# Substitutions in a nanobody modelled against a DUF6922 protein

The target is a DUF6922 domain-containing protein from Sphingobacteriaceae, and the sequence used may represent one domain of it. The binder is a nanobody. All structures and binding effects described here are model predictions, and none is an experimental finding.

Target sequence: MIHKVSRPDLPKVLFWDFDFDRLDWHRSYRTIIERVLDKGSPSEWEEMIRFYGRENVIEALKKNITYLSDMTMEAVCKYFQLSKEMLKCYTKKQSGQGHWH

Starting nanobody: QVQLQESGGGLVQPGGSLRLSCAASGRIPSDNGSSWFRQAPGKEREFVAVAYSGTSIKFYADSVQGRFTVSRDDAKNTVYLQMNSLKPEDTAVYYCAIFDLNGLYPGPDYWGQGTQVTVSA

A model of the two together, with the target as the first chain:
């Protein structure tokens, strides 16, 4: 069934490991945000934030994104002006659950 | 199985308001999203809004941003769509859907049968 849904202007190469043309950009928002923060350029960060909304991205970081690398976590905190303690991924890492993959 | 029933549609003048409800029953996934779609005659079904369990995150189609508000009452397993500042182009059958967040791709989703919203002078 085909539904008319807008999508972010993000390149297929950023999502090489997914079936890009089938991605459900609302269902998969947690995965998309995580990927863009981890591997995206500054302009791709801005497009992702434009599509999902800054407040929604921050809420996802606080409650739904369970893993970011240390480098990405630092970049996220600087960009969004957040402390590490506000991030779900940091809290999970301190409990030991975020270290194994 | 999940069963969905929309209600609250009707005839309203431009600039008016309606509140749609979608009551869910059955085995609802614990990690879920609830969305509204609409279909005008002769057009494809289009996304309107989505909300998620356990978070305040909400997304809207550009055409309804700022006018429509999606909300959830998880205790009642009910999703709402508050539609303000209605325009004739909002005329459509409105469908709710519930989906499991355990995937990256469409389906399977559960759909209601729809409720008609008509905006005319």
């Amino acid at each position: 069934m085909i539904h008319k849904v807008s999508r972010p202007d993000l390149p297929k190469v950023l999502f090489w490991d997914f079936d890009f043309d089938r991605l459900d950009w609302h269902r998969s928002y947690r995965t998309i945000i995580e990927r863009v923060l981890d591997k995206g350029s500054p302009s791709e960060w801005e497009e992702m934030i434009r599509f999902y909304g800054r407040e929604n991205v921050i809420e996802a970081l606080k409650k739904n994104i369970t893993y970011l690398s240390d480098m990405t976590m630092e970049a996220v905190c600087k960009y969004f002006q957040l402390s590490k303690e506000m991030l779900k991924c940091y809290t999970k890492k301190q409990s030991g659950q975020g270290h194994w993959h | 199985q999940v069963q969905l029933q929309e209600s609250g549609g009707g005839l309203v003048q431009p600039g008016g308001s309606l509140r749609l409800s979608c009551a869910a029953s059955g085995r609802i996934p614990s990690d879920n999203g609830s969305s509204w779609f609409r279909q005008a005659p002769g057009k494809e079904r289009e996304f309107v809004a989505v909300a998620y369990s356990g978070t305040s995150i909400k997304f809207y189609a550009d055409s309804v941003q700022g006018r429509f508000t999606v909300s959830r009452d998880d205790a009642k397993n009910t999703v709402y769509l508050q539609m303000n500042s209605l325009k004739p182009e909002d005329t459509a059958v409105y469908y709710c859907a519930i989906f499991d967040l355990n995937g990256l791709y469409p389906g399977p989703d559960y759909w209601g049968q729809g409720t008609q919203v008509t905006v005319s002078a």

Residues are numbered sequentially along each chain, without an antibody numbering scheme. The site comprised a target loop carrying Phe18, Asp19, Leu23, Asp24, His26 and Arg27, together with helical residues including Arg22, Tyr29, Arg30, Asn56 and Glu59. In the starting model, the nanobody's CDR3 lay along the loop, its CDR2 met the helical surface around Tyr29 and Glu59, and its framework reached the target's N-terminus. Each mutant was made from the running best and compared with it.

## F99Q + G103Q

The calculation disfavored F99Q + G103Q. In CDR3, Gln99 still lay against the target's Arg27, as Phe99 had, while Gln103, like the glycine before it, only grazed the target. Binder Val50 lost contact with target His26. An aromatic ring may suit the flat face of an arginine better than a flexible amide, although the two substitutions cannot be separated.

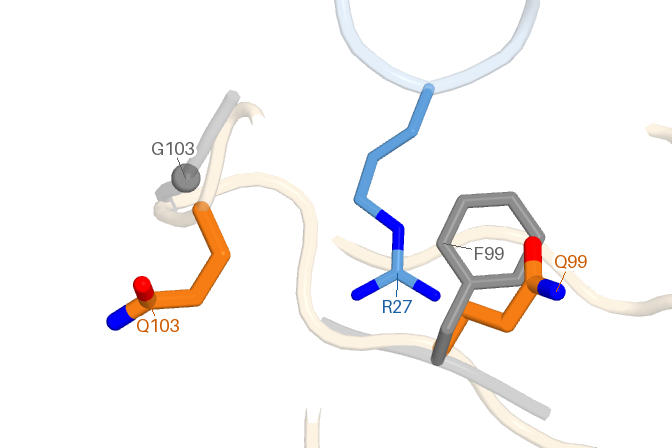
F99Q + G103Q beside target Arg27, with old side chains in gray, new ones in orange and target residues in blue. In every panel, a dashed line is a polar contact in that particular model; the text goes by what most predictions agree on, which may be fewer bonds.

## F99D + L104H

F99D + L104H was disfavored. Binder Asp99 formed a salt bridge with target Arg27, but also brought its negative charge close to target Asp24. His104 kept the leucine's contacts with the target's Phe18 and Thr31 and added hydrogen bonds to Ser28. Charge repulsion, or the cost of partly burying polar groups, may have outweighed the new bonds.

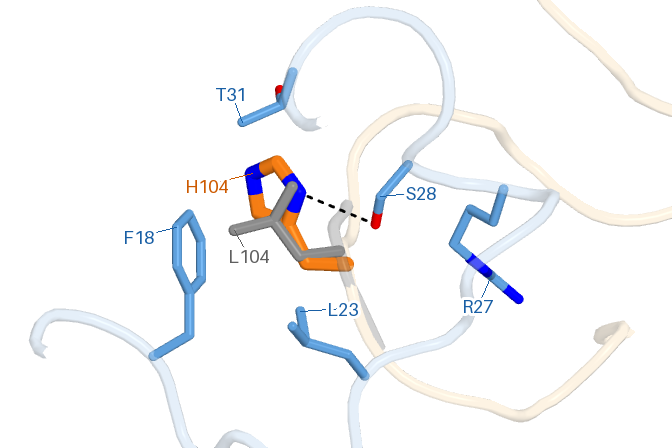
L104H with target Phe18, Leu23, Arg27, Ser28 and Thr31.

## T55I + I57T

The CDR2 mutant T55I + I57T was strongly disfavored, and its position on the target could not be modelled reliably. Binder Thr55 had hydrogen-bonded to target Glu59, while Ile57 had nestled among the target's Tyr29, Asn56, Glu59 and Ala60. The exchange removed a hydroxyl from a polar contact and put one into a largely nonpolar contact. Either could have been costly.

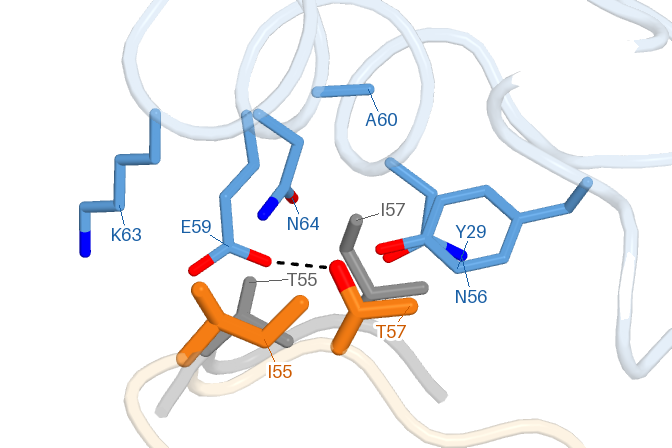
T55I + I57T with target Tyr29, Asn56, Glu59, Ala60, Lys63 and Asn64.

## F59I + Y105T

F59I + Y105T was neither favored nor disfavored, so the starting design remained the running best. Binder Ile59 retained the phenylalanine's contacts with target His26 and Tyr52 but lost Tyr29 and Asn56. Thr105 gave up the tyrosine's contacts with the target's Asp19, Arg22 and Leu23, keeping only a backbone hydrogen bond to Arg27. Binder Phe99 gained contact with target Asp24 and His26, which may have offset the losses.

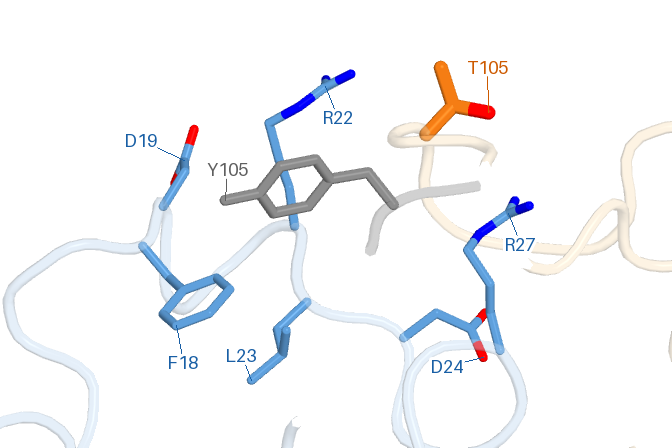
Y105T with target Phe18, Asp19, Arg22, Leu23, Asp24 and Arg27.

## L104P + Y105V

With L104P + Y105V, the calculation disfavored the mutant. Binder Leu104 had rested against the target's Phe18, Ser28 and Thr31 and made a main-chain hydrogen bond with Asp24. Proline, which has no backbone NH and restricts loop shape, kept none of these. Both new residues contacted only target Arg27, suggesting that CDR3 had lost much of its hold on the loop.

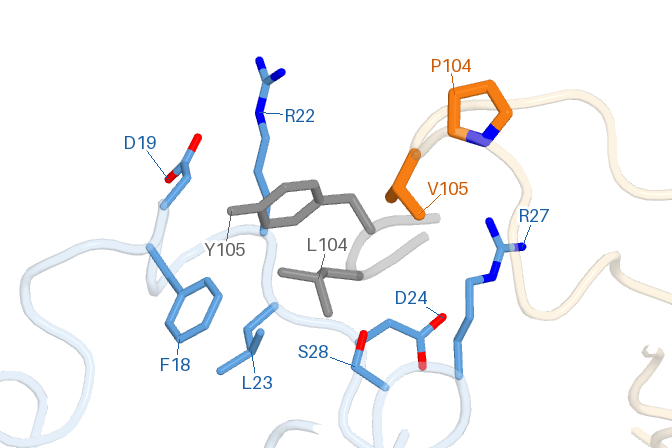
L104P + Y105V with target Phe18, Asp19, Arg22, Leu23, Asp24, Arg27 and Ser28.

## V50K + Y105R

V50K + Y105R was heavily disfavored and yielded no dependable model of the complex. Binder Val50 had touched target His26, and Tyr105 had lain beside target Arg22 while bonding to Arg27. Long, positive side chains may have been difficult to accommodate in these surroundings, but that inference rests on the earlier structure alone.

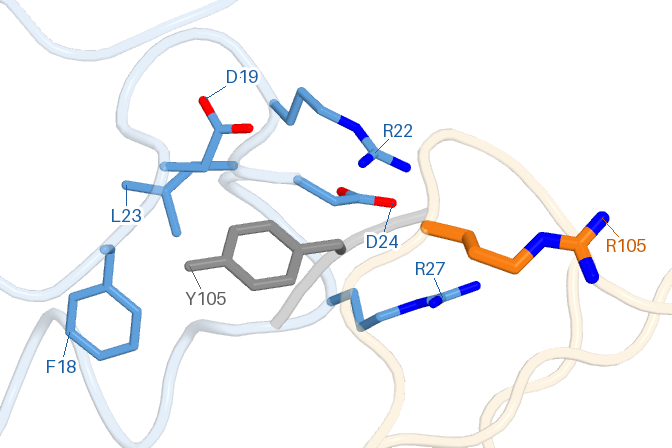
Y105R with target Phe18, Asp19, Arg22, Leu23, Asp24 and Arg27.

## L101E + D109E

The calculation was essentially indifferent to L101E + D109E, which was not kept. Binder Leu101 had lain against the target's Arg27 and Arg30, whereas Glu101 only brushed Arg27. Glu109 lost the aspartate's salt bridge to Arg27, and the bridge from binder Asp31 to target Arg30 also disappeared. These losses do not explain the unchanged outcome.

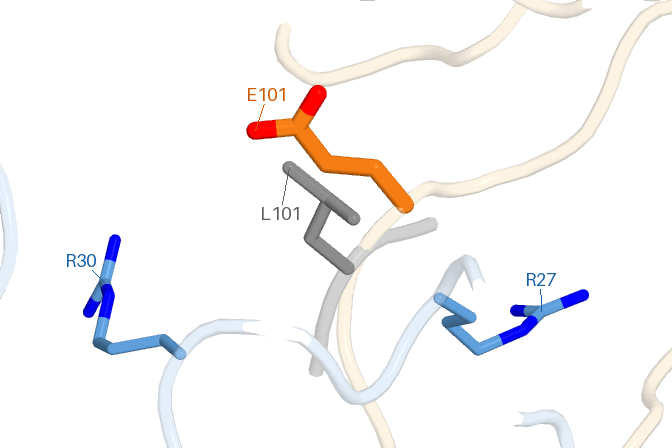
L101E with target Arg27 and Arg30.

## N102Y + L104F

N102Y + L104F was favored by the calculation and became the running best. Binder position 102 made no lasting target contact as either asparagine or tyrosine. Phe104 preserved the contacts with the target's Phe18 and Thr31 and the main-chain bond with Asp24, and its backbone now bonded to Ser28. Binder Asp100 also gained a salt bridge to target Arg27. The larger ring plausibly fitted well beside Phe18, though an effect of Tyr102 on loop shape cannot be excluded.

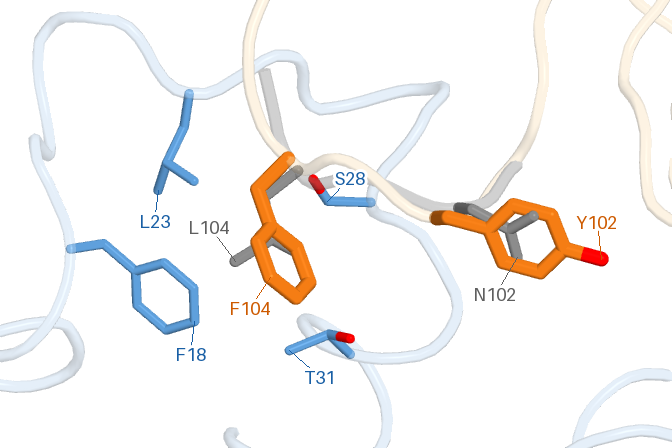
N102Y + L104F with target Phe18, Leu23, Ser28 and Thr31.

## Y52F + Y105S

The calculation strongly disfavored Y52F + Y105S. Binder Phe52 lay against target His26 and Tyr29 but, lacking a hydroxyl, could not keep the tyrosine's hydrogen bond to the His26 backbone. Ser105 retained only the backbone bond to target Arg27. Although binder Tyr102 gained a bond to target Arg30, the binder's Asp31 and Asp100 lost their salt bridges and Thr55 its bond to target Glu59. Since a similarly small threonine had been tolerated at 105, the missing hydroxyl at 52 is the likelier cause.

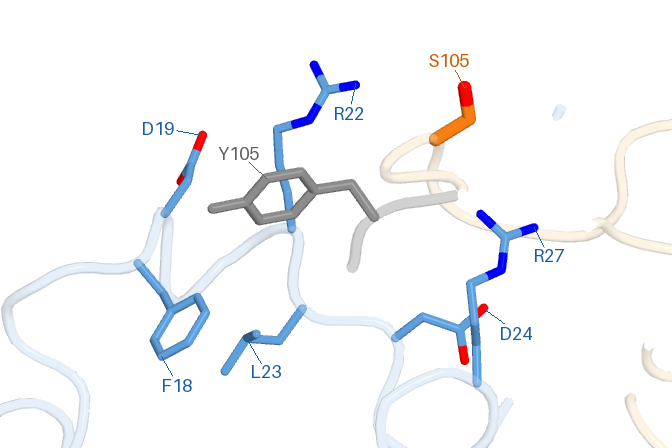
Y105S with target Phe18, Asp19, Arg22, Leu23, Asp24 and Arg27.

## T55K + K58S

T55K + K58S was disfavored by a wide margin. Despite their opposite charges, binder Lys55 scarcely reached target Glu59, and the threonine's hydrogen bond was lost. Ser58 kept the lysine's backbone bond to target Asn56. As with T55I, the result was consistent with a preference for a short hydrogen-bonding side chain at 55, although neither substitution was tested alone.

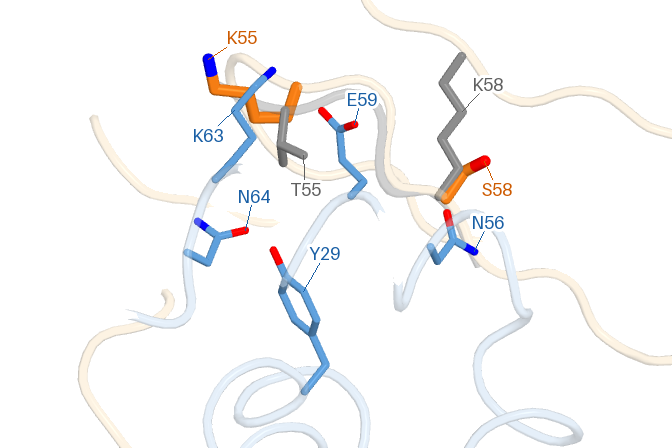
T55K + K58S with target Tyr29, Asn56, Glu59, Lys63 and Asn64.

## F104S + Y105W

For F104S + Y105W, the calculation was strongly unfavorable. Binder Ser104 held none of the phenylalanine's contacts. Trp105 rested against the target's Arg22 and Leu23 but lost the tyrosine's hydrogen bonds, and framework contacts with target His3 and Lys4 disappeared. Extra bulk at 105 apparently could not make up for removing the nonpolar side chain beside target Phe18.

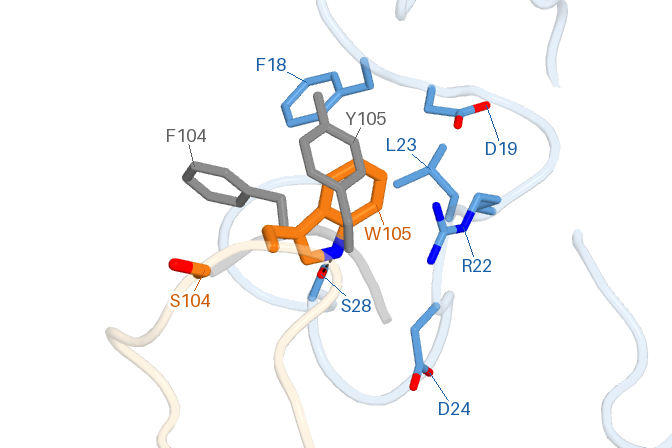
F104S + Y105W, with the old binder laid onto the new pose, near target Phe18, Asp19, Arg22, Leu23, Asp24 and Ser28.

## D31W + I57Q

D31W + I57Q was sharply disfavored, and the binder's placement was too uncertain to assign contacts. In CDR1, tryptophan removed the charge that had paired with target Arg30. In CDR2, glutamine put a polar group where isoleucine had met target Tyr29 and Ala60. The Asp31 bridge had been lost without net cost in L101E + D109E, so the polarity at 57 or the tryptophan's bulk may have mattered more.

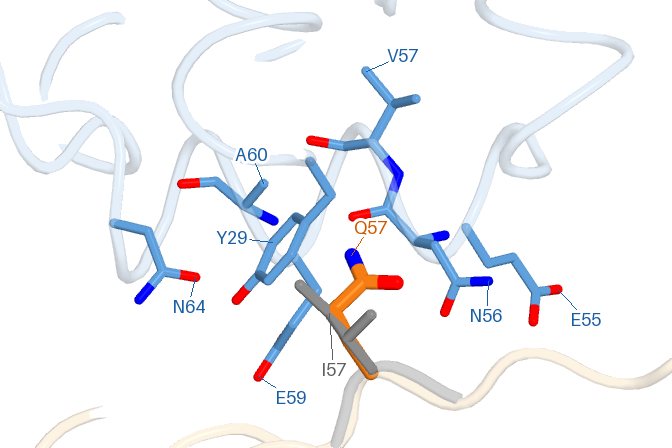
I57Q, with the mutant laid onto the earlier design's pose, near target Tyr29, Glu55, Asn56, Val57, Glu59, Ala60 and Asn64.

## S56K + I57V

The calculation favored S56K + I57V, and both substitutions joined N102Y + L104F in the running best. Binder Val57 kept the isoleucine's contacts with the target's Tyr29, Asn56, Glu59 and Ala60. Where Ser56 had hydrogen-bonded to target Glu59, Lys56 lay against it and bonded through its backbone, without a salt bridge. Binder Thr55 gained a hydrogen bond and close contact with target Asn64. A smaller, still nonpolar residue at 57 may have let CDR2 settle closer, though the lysine could equally have contributed.

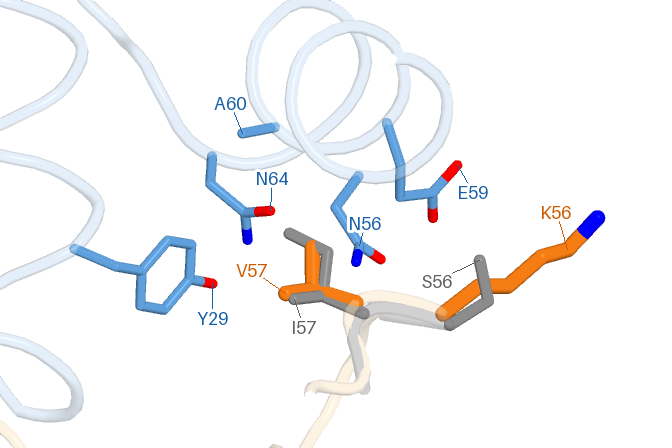
S56K + I57V with target Tyr29, Asn56, Glu59, Ala60 and Asn64.

## Y52L + G103S

Y52L + G103S was strongly disfavored, with no trustworthy arrangement of the complex. Leucine removed both the ring that binder Tyr52 had set against target Tyr29 and the hydroxyl that had bonded to the His26 backbone. Binder Gly103 had made only marginal contact. Together with Y52F, this pointed to the tyrosine, though serine may also have altered the CDR3 backbone.

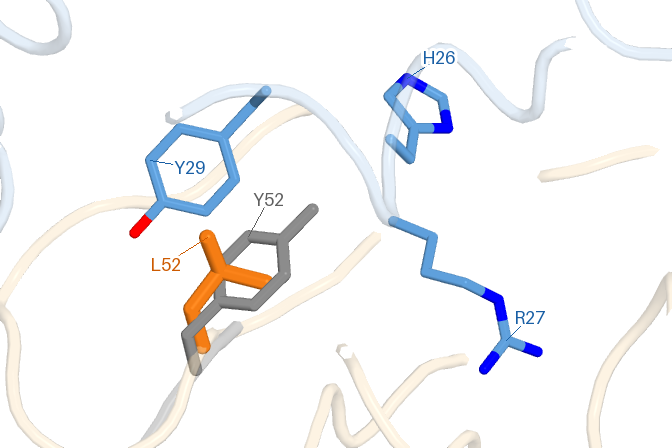
Y52L, with the mutant laid onto the earlier design's pose, near target His26, Arg27 and Tyr29.

## D100E + Y105Q

The mutant D100E + Y105Q was heavily disfavored. Binder Glu100, longer than aspartate by a methylene group, kept the backbone bond to target Arg27 but lost the salt bridge. Gln105 gave up the tyrosine's contacts with the target's Asp19, Arg22 and Leu23. Binder Gly107 gained backbone bonds, but contacts of Asp31, Thr55 and Val57 were lost, suggesting a disturbance that extended beyond CDR3.

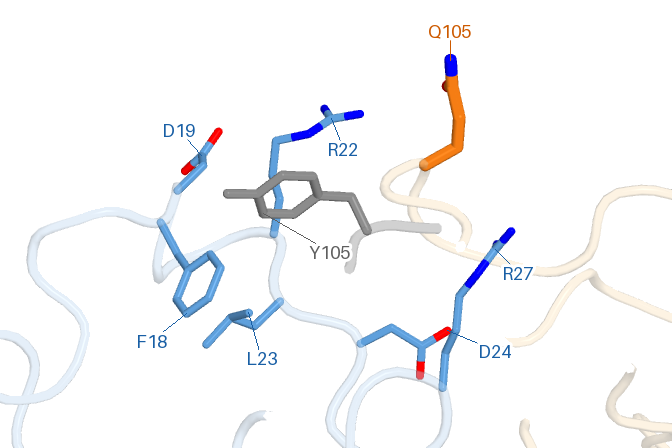
Y105Q with target Phe18, Asp19, Arg22, Leu23, Asp24 and Arg27.

## G103R + Y105G

G103R + Y105G was favored by the calculation and became the running best. Binder Arg103 only skimmed target Arg27, and Gly105 kept just the backbone bond to that residue. Binder Phe104, however, now reached the target's Asp19 and Arg22, previously contacted by Tyr105, and Phe99 gained target Asp24. Framework contacts with target His3 and Lys4 were lost. Other replacements at 105 had brought no gain, so glycine's flexibility, together with the vacated space, may have let Phe104 find a better fit. A contribution from Arg103 remains possible.

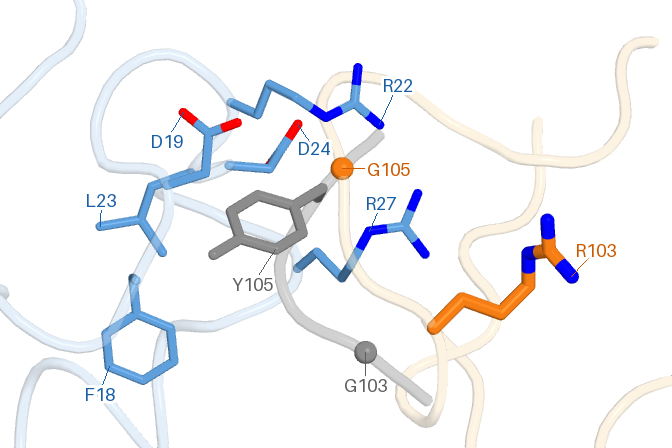
G103R + Y105G with target Phe18, Asp19, Arg22, Leu23, Asp24 and Arg27.

## What the target wants from a binder

The best design overall carried S56K + I57V + N102Y + G103R + L104F + Y105G. The calculation favored it strongly over the starting nanobody, and its interface was modelled with confidence.

Final nanobody: QVQLQESGGGLVQPGGSLRLSCAASGRIPSDNGSSWFRQAPGKEREFVAVAYSGTKVKFYADSVQGRFTVSRDDAKNTVYLQMNSLKPEDTAVYYCAIFDLYRFGPGPDYWGQGTQVTVSA

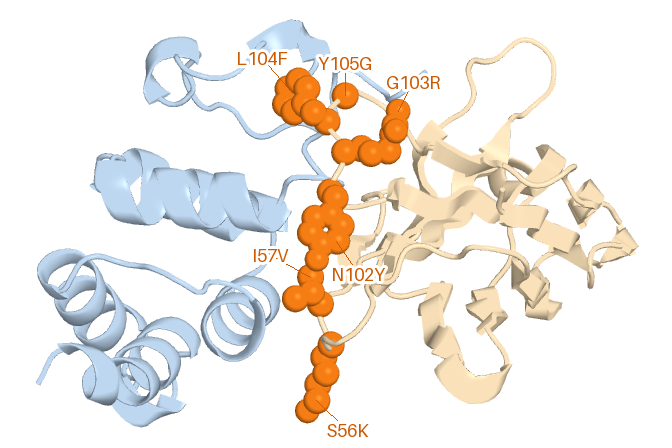
The whole final complex, with the target in pale blue, the binder in pale orange and side chains that differ from the start as orange spheres.

Because substitutions came in pairs, the preferences at individual positions are inferences. In CDR2, the predictions favor tyrosine at 52, with its ring against target Tyr29 and its hydroxyl bonded to the His26 backbone. They favor threonine at 55, bonding to target Glu59 and Asn64, and a branched nonpolar residue at 57 beside target Tyr29 and Ala60. Valine served best there, accompanied by Lys56.

In CDR3, the predictions favor phenylalanine at 104, set against the target's Phe18, Asp19, Arg22 and Leu23, followed by glycine at 105 in the company of Arg103. Target Arg27 was the hub of this region. The binder's Phe99 and Leu101 lay against it, the backbone at 100, 105 and 107 bonded to it, and Asp109 paired with its charge, as Asp31 did with target Arg30.

The predictions argue against polar residues at binder positions 57, 99 and 104, proline at 104, and replacing Tyr52 or Thr55. They also discourage adding a charge simply because an opposite one lies nearby. The favored mutants instead preserved the nonpolar contacts and hydrogen-bonding hydroxyls at 52, 55, 57 and 104 while adjusting side-chain size in and around them.